# Antibody Fv substitutions against holo-ACP synthase

The target was a bacterial holo-ACP synthase: MSKVFGVGVDLVYEKEIAHWLDWSEERLKKTLHSKELEDLRSSKWSAEKLASRIAAKEAFYKASGISFKPNDLGVLSNPKGKPFFCFSEKIKSKMKNKKSHLSISHSLGCSIAFVVIEND

The starting antibody Fv was: VH: DVQLVESGGGLVQPGGSRKLSCAASGFTLKSKGMHWVRQAPEMGLEWVAYISSKGMDIYYGDTVKGRFTISRDNPKNTLFLQMTSLRSEDTAMYYCARFVHFGPYEDPDNQYWGQGTSVTVSS VL: NIMLTQSPSSLAVSAGERVTMSCKSTQSLYHFLFRKNAVAWYQQKPGQSPKLLIYWANTRESGVPDRFTGSGSGTDFTLTINSVQPEDLAVYYCHQYKILNTFGGGTKLEIK

Modelled complex:
Amino acid sequence: MSKVFGVGVDLVYEKEIAHWLDWSEERLKKTLHSKELEDLRSSKWSAEKLASRIAAKEAFYKASGISFKPNDLGVLSNPKGKPFFCFSEKIKSKMKNKKSHLSISHSLGCSIAFVVIEND
Amino acid sequence: DVQLVESGGGLVQPGGSRKLSCAASGFTLKSKGMHWVRQAPEMGLEWVAYISSKGMDIYYGDTVKGRFTISRDNPKNTLFLQMTSLRSEDTAMYYCARFVHFGPYEDPDNQYWGQGTSVTVSS
Amino acid sequence: NIMLTQSPSSLAVSAGERVTMSCKSTQSLYHFLFRKNAVAWYQQKPGQSPKLLIYWANTRESGVPDRFTGSGSGTDFTLTINSVQPEDLAVYYCHQYKILNTFGGGTKLEIK
Repeated sequence: MSKVFGVGVDLVYEKEIAHWLDWSEERLKKTLHSKELEDLRSSKWSAEKLASRIAAKEAFYKASGISFKPNDLGVLSNPKGKPFFCFSEKIKSKMKNKKSHLSISHSLGCSIAFVVIEND
Repeated sequence: DVQLVESGGGLVQPGGSRKLSCAASGFTLKSKGMHWVRQAPEMGLEWVAYISSKGMDIYYGDTVKGRFTISRDNPKNTLFLQMTSLRSEDTAMYYCARFVHFGPYEDPDNQYWGQGTSVTVSS
Repeated sequence: NIMLTQSPSSLAVSAGERVTMSCKSTQSLYHFLFRKNAVAWYQQKPGQSPKLLIYWANTRESGVPDRFTGSGSGTDFTLTINSVQPEDLAVYYCHQYKILNTFGGGTKLEIK
């Protein structure tokens, strides 16, 4: 009996998404979680940071199979810089007996995100 | 009215340098990523460089990397292309442009191109 | 780096005819986040700057006539003009924006 429910990995090139930082706030609201928007307003995001958030959201989709809008899921960092997911209530209910783990790495203009979802 | 006006072209010797300018009116460059695109005589379009709205993300085409520098002066609403180590292959019409922004939601922006400024690299 | 190959390099047709031109990519242009192909088509009339016709492979830009249609996916893309008009004399370029930017070599359309 496997404790692992699913795994997902995704790689995003910074070049693919750099122009998204030029979007209006109204357009960004459709892509970013409200907590991510608060972070963006208080600090300047690079293409690397944006790429990592998008990679993490896609990796979560691959690992969970949960259908969600891009702004239903947030990727935040604790004070030590460790990334974690912030779920909307819709996603929280679907993750009720599950635990997610997120790791992000950067190299050579790319961000890679790895997500493991396990059963409680 | 939205306008992009390039200037600074002309004749230059091989190995020389030249700085192109692009003045924007009718919109604020600060909110927009900008590109340089060139077109050699009787040739197709070639993307040259990109700079993000805040200047934090800069990318170059392979043929110009290391020789050209894109920059912006947002208070002056102006985009620049500093060209060095010029070669005959750099002879082209140089356009500044704002490409349509694409996202997961269909919210098209108008694309804007300048009329171009001509650079000729010749002995 | 993604390369685009357009064919044919040129063609000449009579007004009212249907034309089709091809753009082939060395890599898939499908963008999984957007669930769309990151391809645009441009029209450049003599002496003018390029004008956007189609984006996301098959979406017409505002003000572009219905006779222009884009199709294809992955690595193979097509621009079709269903009933060519005299004002369609131009060079047509495909453009990928999945990873940086690449333009195809262009297809020159002449009207008899």

Every structure and binding outcome here was computed, and none was measured.

## 1. H:G103R

With H:G103R, computed binding went down (H: and L: mark the binder's heavy and light chains, target residues have no prefix, and each chain is numbered sequentially). This CDR-H3 glycine had only grazed W23. The arginine candidate could not be placed reliably on the target, so the cause remained unclear, and the starting design stayed as the baseline.

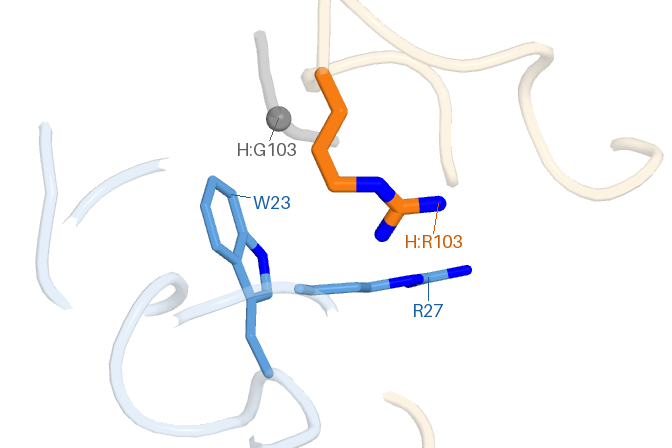
H:G103R near W23 and R27, with the old side chain in gray, the new one in orange and target residues in blue. These views use one predicted model apiece and draw its polar contacts as dashes; some don't hold up in repeat predictions, and the text doesn't count them.

## 2. L:K98Y

The CDR-L3 substitution L:K98Y was predicted to be deleterious and was dropped. The lysine had made slight contact with E16. A positive charge near that carboxylate may have helped, but the tyrosine complex was too uncertain to confirm it.

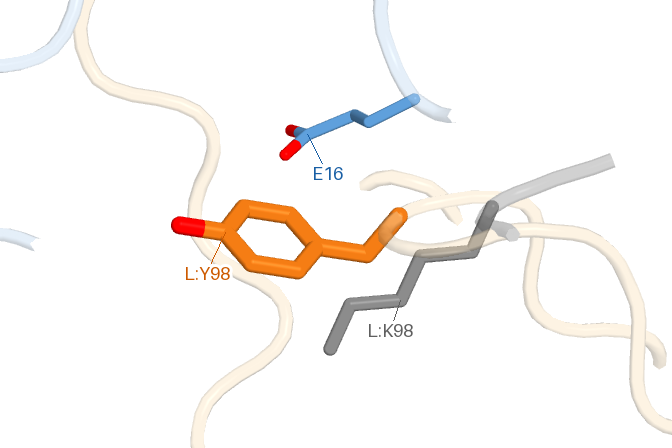
L:K98Y beside target E16.

## 3. L:F32R

Predicted affinity increased with L:F32R in CDR-L1, and this candidate became the baseline. The phenylalanine had rested against E58, whereas the arginine formed a salt bridge with D10 and a hydrogen bond to the L11 backbone. A cationic donor probably suited this acidic patch better than a nonpolar ring.

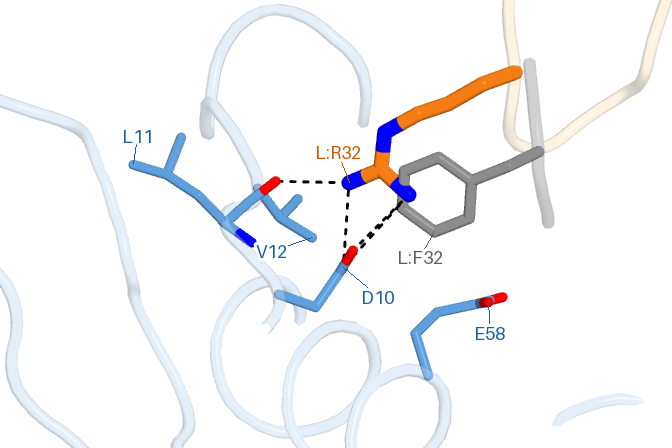
L:F32R with target D10, L11, V12 and E58.

## 4. H:Y50R

H:Y50R in CDR-H2 gave a predicted loss, so the tyrosine stayed. It had lain against H19 and hydrogen-bonded to D22. Arginine kept the H19 contact and made a salt bridge with D22, so the contacts alone did not explain the result. Perhaps the rigid ring fitted the site better.

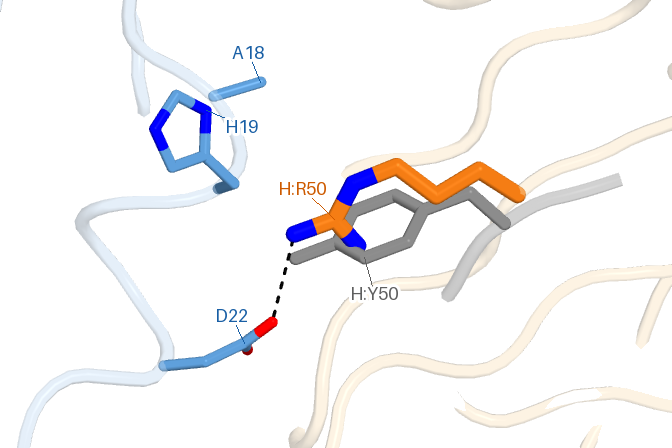
H:Y50R with target A18, H19 and D22.

## 5. H:D57L and H:D107L

Together, H:D57L and H:D107L sent computed binding sharply down, and neither was kept. In CDR-H2, H:D57 had touched A47 and hydrogen-bonded to its backbone, while H:D107 in CDR-H3 had formed a salt bridge with R27. Leucine can make neither polar interaction, a plausible cause, but the candidate had no trustworthy pose and the two effects could not be separated.

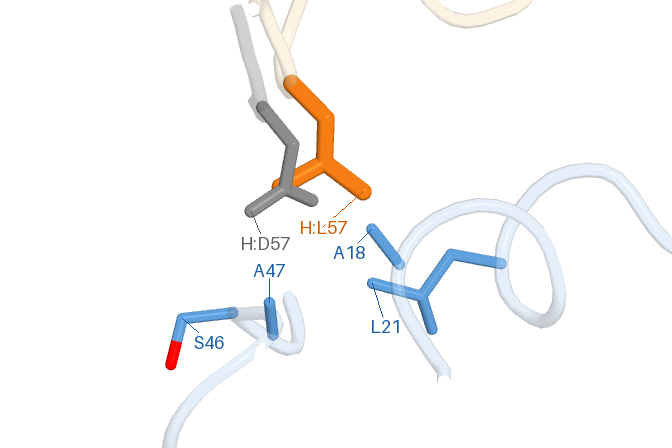
H:D57L with target A18, L21, S46 and A47.

## 6. H:E106D and L:F34L

The candidate carrying H:E106D and L:F34L was expected to be a stronger binder, and both substitutions entered the baseline. Either acid at H:106 in CDR-H3 only skimmed R27, and the CDR-L1 leucine sat against W20 and W23 as the phenylalanine had. A smaller hydrophobic group evidently sufficed for those tryptophans, but the contacts revealed neither the reason for the gain nor which substitution supplied it.

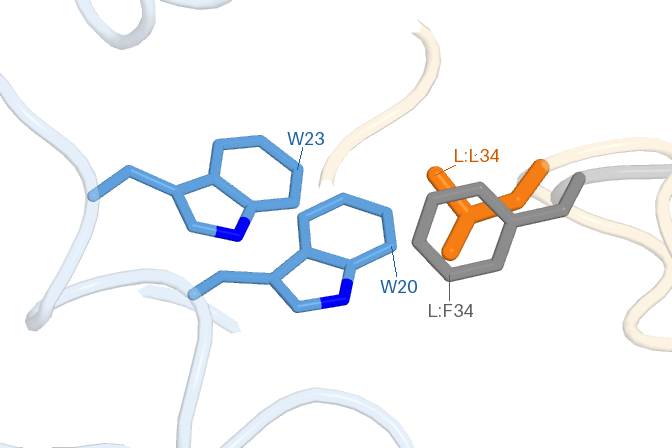
L:F34L beside target W20 and W23.

## 7. L:L100W

L:L100W brought a large predicted loss and was discarded. Both side chains contacted K15 from CDR-L3, but with tryptophan present, neighbouring L:I99 lost its contact with Y13. The bulky indole may have displaced the loop.

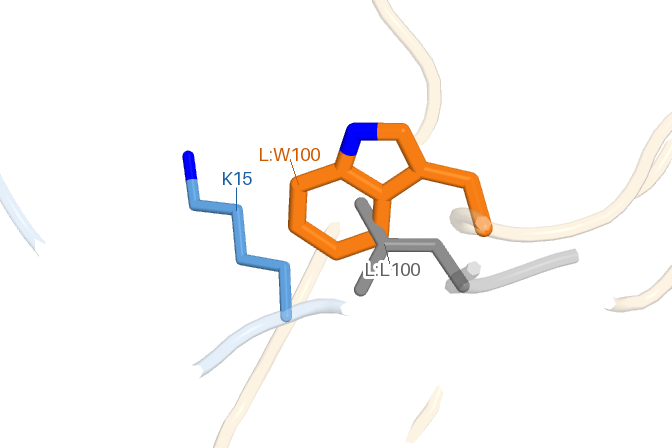
L:L100W beside target K15.

## 8. H:Y50N, H:G103D and H:P104L

When H:Y50N, H:G103D and H:P104L were combined, predicted affinity decreased greatly, and the baseline stood. In CDR-H3, H:D103 gained packing against W23 and R27 and a salt bridge to the latter, but H:L104 gave up the proline's contact with W23. H:N50 kept none of the tyrosine's interactions with H19 and D22. Those losses presumably outweighed the new ion pair.

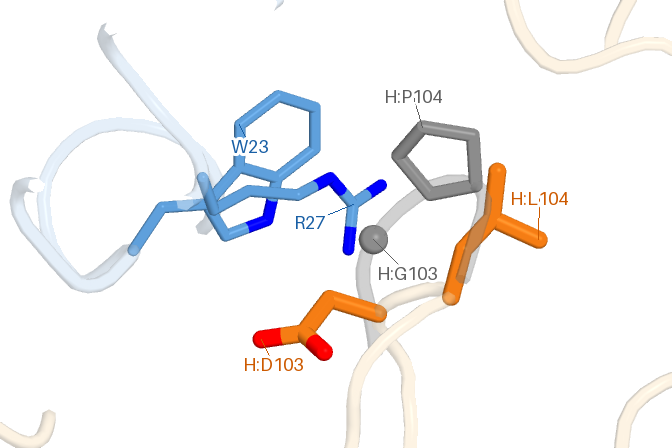
H:G103D and H:P104L with target W23 and R27.

## 9. H:H101G and L:R32L

Pairing H:H101G with L:R32L was predicted to be deleterious, and neither was retained. The histidine had only brushed W23 and R27. With glycine there, the backbones of H:G101 and H:D107 hydrogen-bonded to R27, and H:D106 formed a salt bridge with it. However, L:L32 lost the arginine's bonds to D10 and L11, and H:Y50 came off H19. The closer engagement of R27 apparently did not compensate.

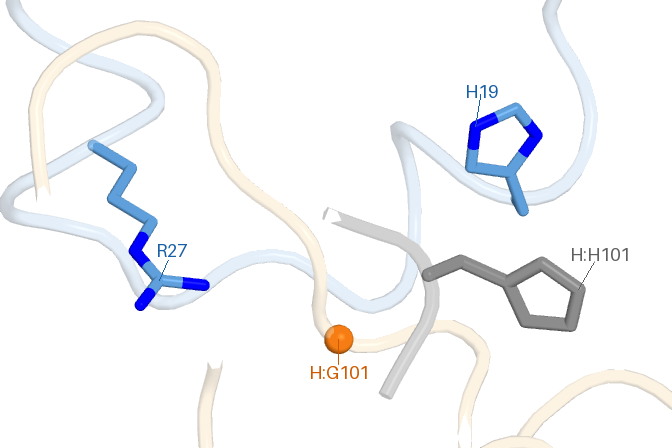
H:H101G with target H19 and R27.

## 10. H:S31K, L:R32N and L:L33I

With H:S31K, L:R32N and L:L33I, the Fv was expected to be a much weaker binder, so the baseline held. In CDR-H1, lysine was as marginal to D22 as serine had been. The likelier trouble lay in CDR-L1, where asparagine lost the bonds to D10 and L11, and isoleucine kept V12, W20 and I54 but lost E58. The contact between H:Y50 and H19 also disappeared.

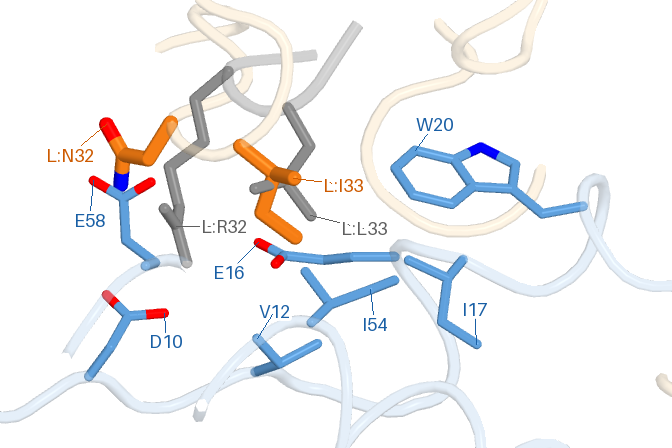
L:L33I and L:R32N with target residues including D10, V12, W20, I54 and E58.

## 11. H:S31N, H:Y59N and H:D107E

H:S31N, H:Y59N and H:D107E together produced a large predicted loss and were set aside. H:N31 remained peripheral to D22. H:N59 scarcely reached K15 and A18, which the tyrosine ring had covered, and H:E107 lost the aspartate's salt bridge to R27 despite keeping its charge. Either change could have mattered, and the second suggested that reach counted as well as charge.

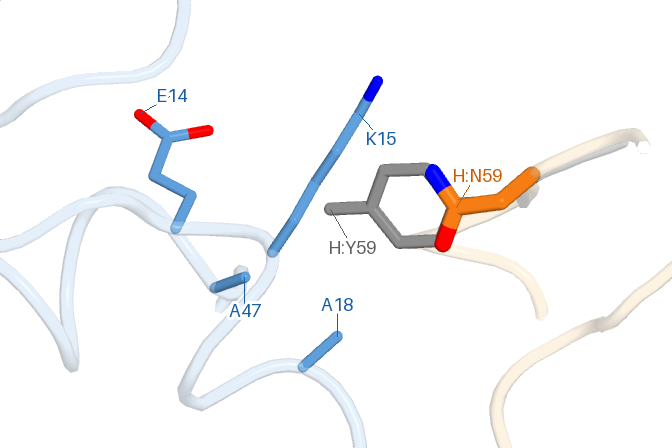
H:Y59N with target E14, K15, A18 and A47.

## 12. H:S52I, H:F102G and H:P108D

With H:S52I, H:F102G and H:P108D, computed binding went sharply up, and all three joined the baseline. The CDR-H2 serine had hardly touched D22, whereas isoleucine nestled against A18 and L21. Nearby, H:S53 and H:K54 gained hydrogen bonds to the L21 backbone, and H:Y50 added packing against D22, although H:D57 lost S46 and H:Y105 lost K30.

The two substituted CDR-H3 positions went from marginal contacts to no persistent ones. Better seating of CDR-H2 on a hydrophobic patch was therefore an attractive explanation, but reshaping of CDR-H3 could also have contributed.

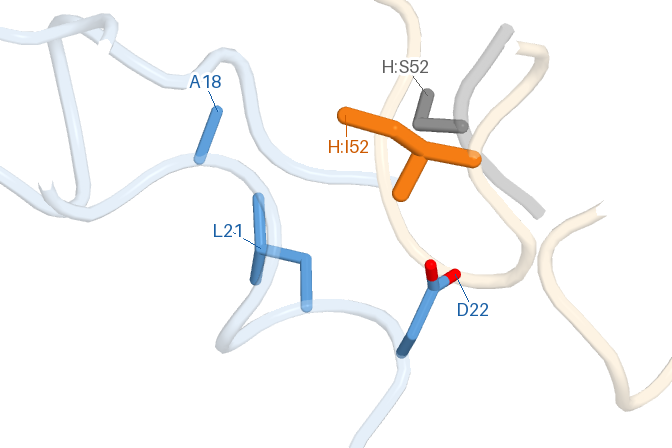
H:S52I with target A18, L21 and D22.

## 13. L:H31Y, L:R32Y and L:L33F

The CDR-L1 substitutions L:H31Y, L:R32Y and L:L33F were predicted to be strongly deleterious as a set and were not adopted. L:Y31 kept the histidine's interactions with E16 and added W20, while L:F33 exchanged V12 for P70 and made a backbone hydrogen bond to E58. However, L:Y32 lost the bonds to D10 and L11, and the H:G33 backbone lost its hydrogen bond to D22. Extra aromatic surface seemed a poor trade for those polar contacts.

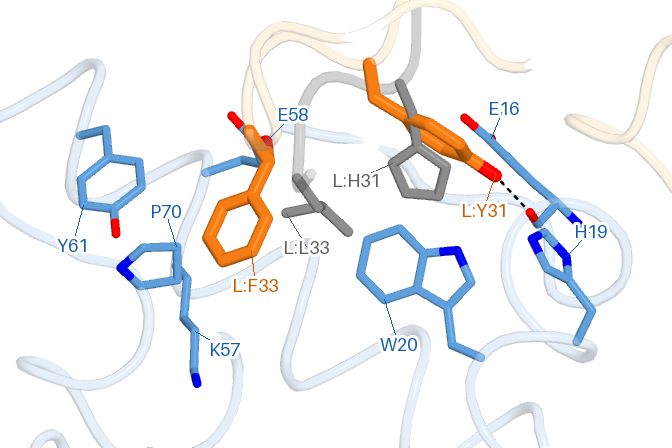
L:L33F and L:H31Y, with the old binder laid onto the new pose, near target residues including E16, W20, E58 and P70.

## 14. H:N110L

H:N110L was predicted to be neutral, and the baseline kept its asparagine. Neither side chain made lasting contact with the target from this CDR-H3 position, consistent with the lack of effect.

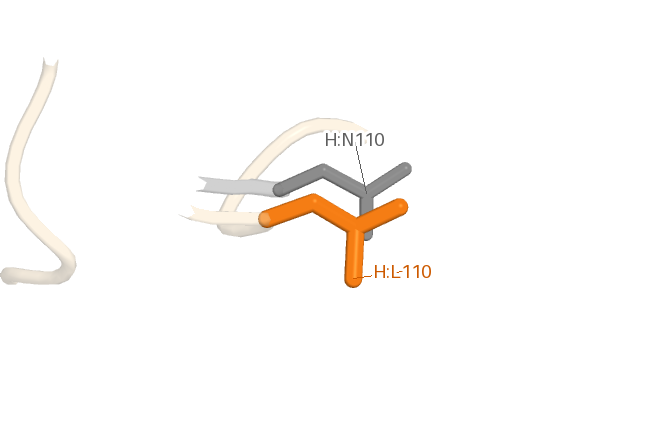
H:N110L, with no target residue close enough to be drawn.

## 15. L:H31M

After L:H31M, predicted affinity decreased, so the histidine was retained. Methionine still lay against E16 but lost the hydrogen bond to its backbone. In CDR-H2, the main-chain bonds from H:K54 and H:M56 to W45 also vanished, and H:K54 changed how it bonded to L21. The histidine may have helped set the orientation of the whole Fv.

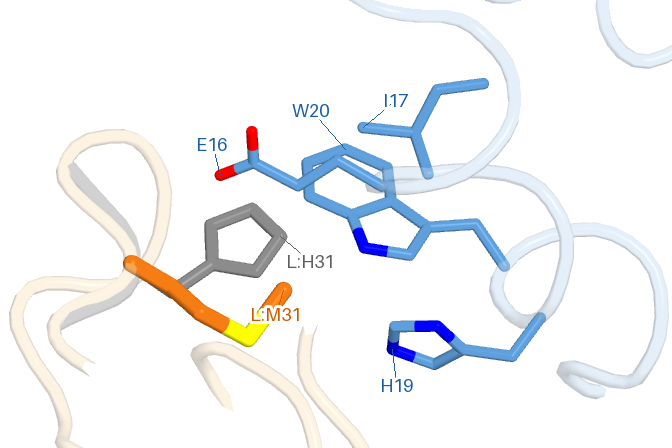
L:H31M with target E16, I17, H19 and W20.

## The resulting design and the target's preferences

Candidate 12 was the best overall, carrying L:F32R, L:F34L, H:S52I, H:F102G, H:E106D and H:P108D. Its interface was modelled with confidence, and it was expected to be a much stronger binder than the starting Fv.

Its sequence was: VH: DVQLVESGGGLVQPGGSRKLSCAASGFTLKSKGMHWVRQAPEMGLEWVAYIISKGMDIYYGDTVKGRFTISRDNPKNTLFLQMTSLRSEDTAMYYCARFVHGGPYDDDDNQYWGQGTSVTVSS VL: NIMLTQSPSSLAVSAGERVTMSCKSTQSLYHRLLRKNAVAWYQQKPGQSPKLLIYWANTRESGVPDRFTGSGSGTDFTLTINSVQPEDLAVYYCHQYKILNTFGGGTKLEIK

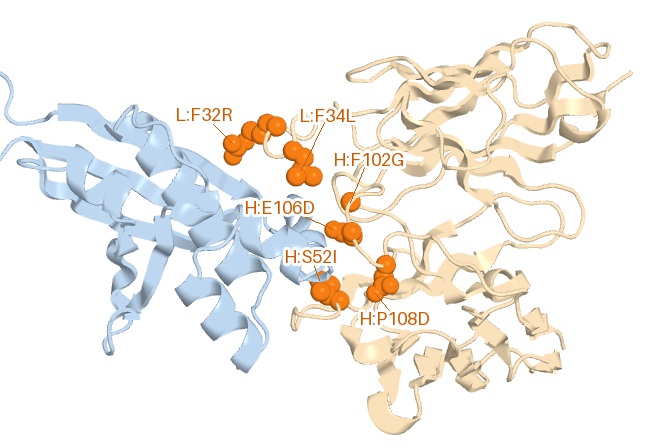
The whole final complex, with the target in pale blue, the binder in pale orange and side chains that differ from the start as orange spheres.

On the light chain, the predictions favored arginine at L:32, bonding to D10 and the L11 backbone. It helped on its own, and every candidate that removed it fared worse, though always with other substitutions present. They also favored histidine at L:31 for the E16 backbone. Leucine served at L:33 and L:34 on the hydrophobic surface around W20, and at L:100 beside K15.

On the heavy chain, the favored interface rested largely on CDR-H2, with tyrosine at H:50 against H19 and D22, and hydrogen bonds from H:S53, H:K54 and H:M56 to the target backbone. Support for isoleucine at H:52 against A18 and L21, tyrosine at H:59, and aspartates at H:57 and H:107 came only from combined substitutions.

The predictions argued against tryptophan at L:100, tyrosine at L:98, arginine at H:50 or H:103, and a run of aromatics across L:31 to L:33. They also discouraged trading established contacts for new salt bridges to R27, favoring instead designs that kept the polar anchors and placed medium-sized aliphatic side chains on the hydrophobic patches.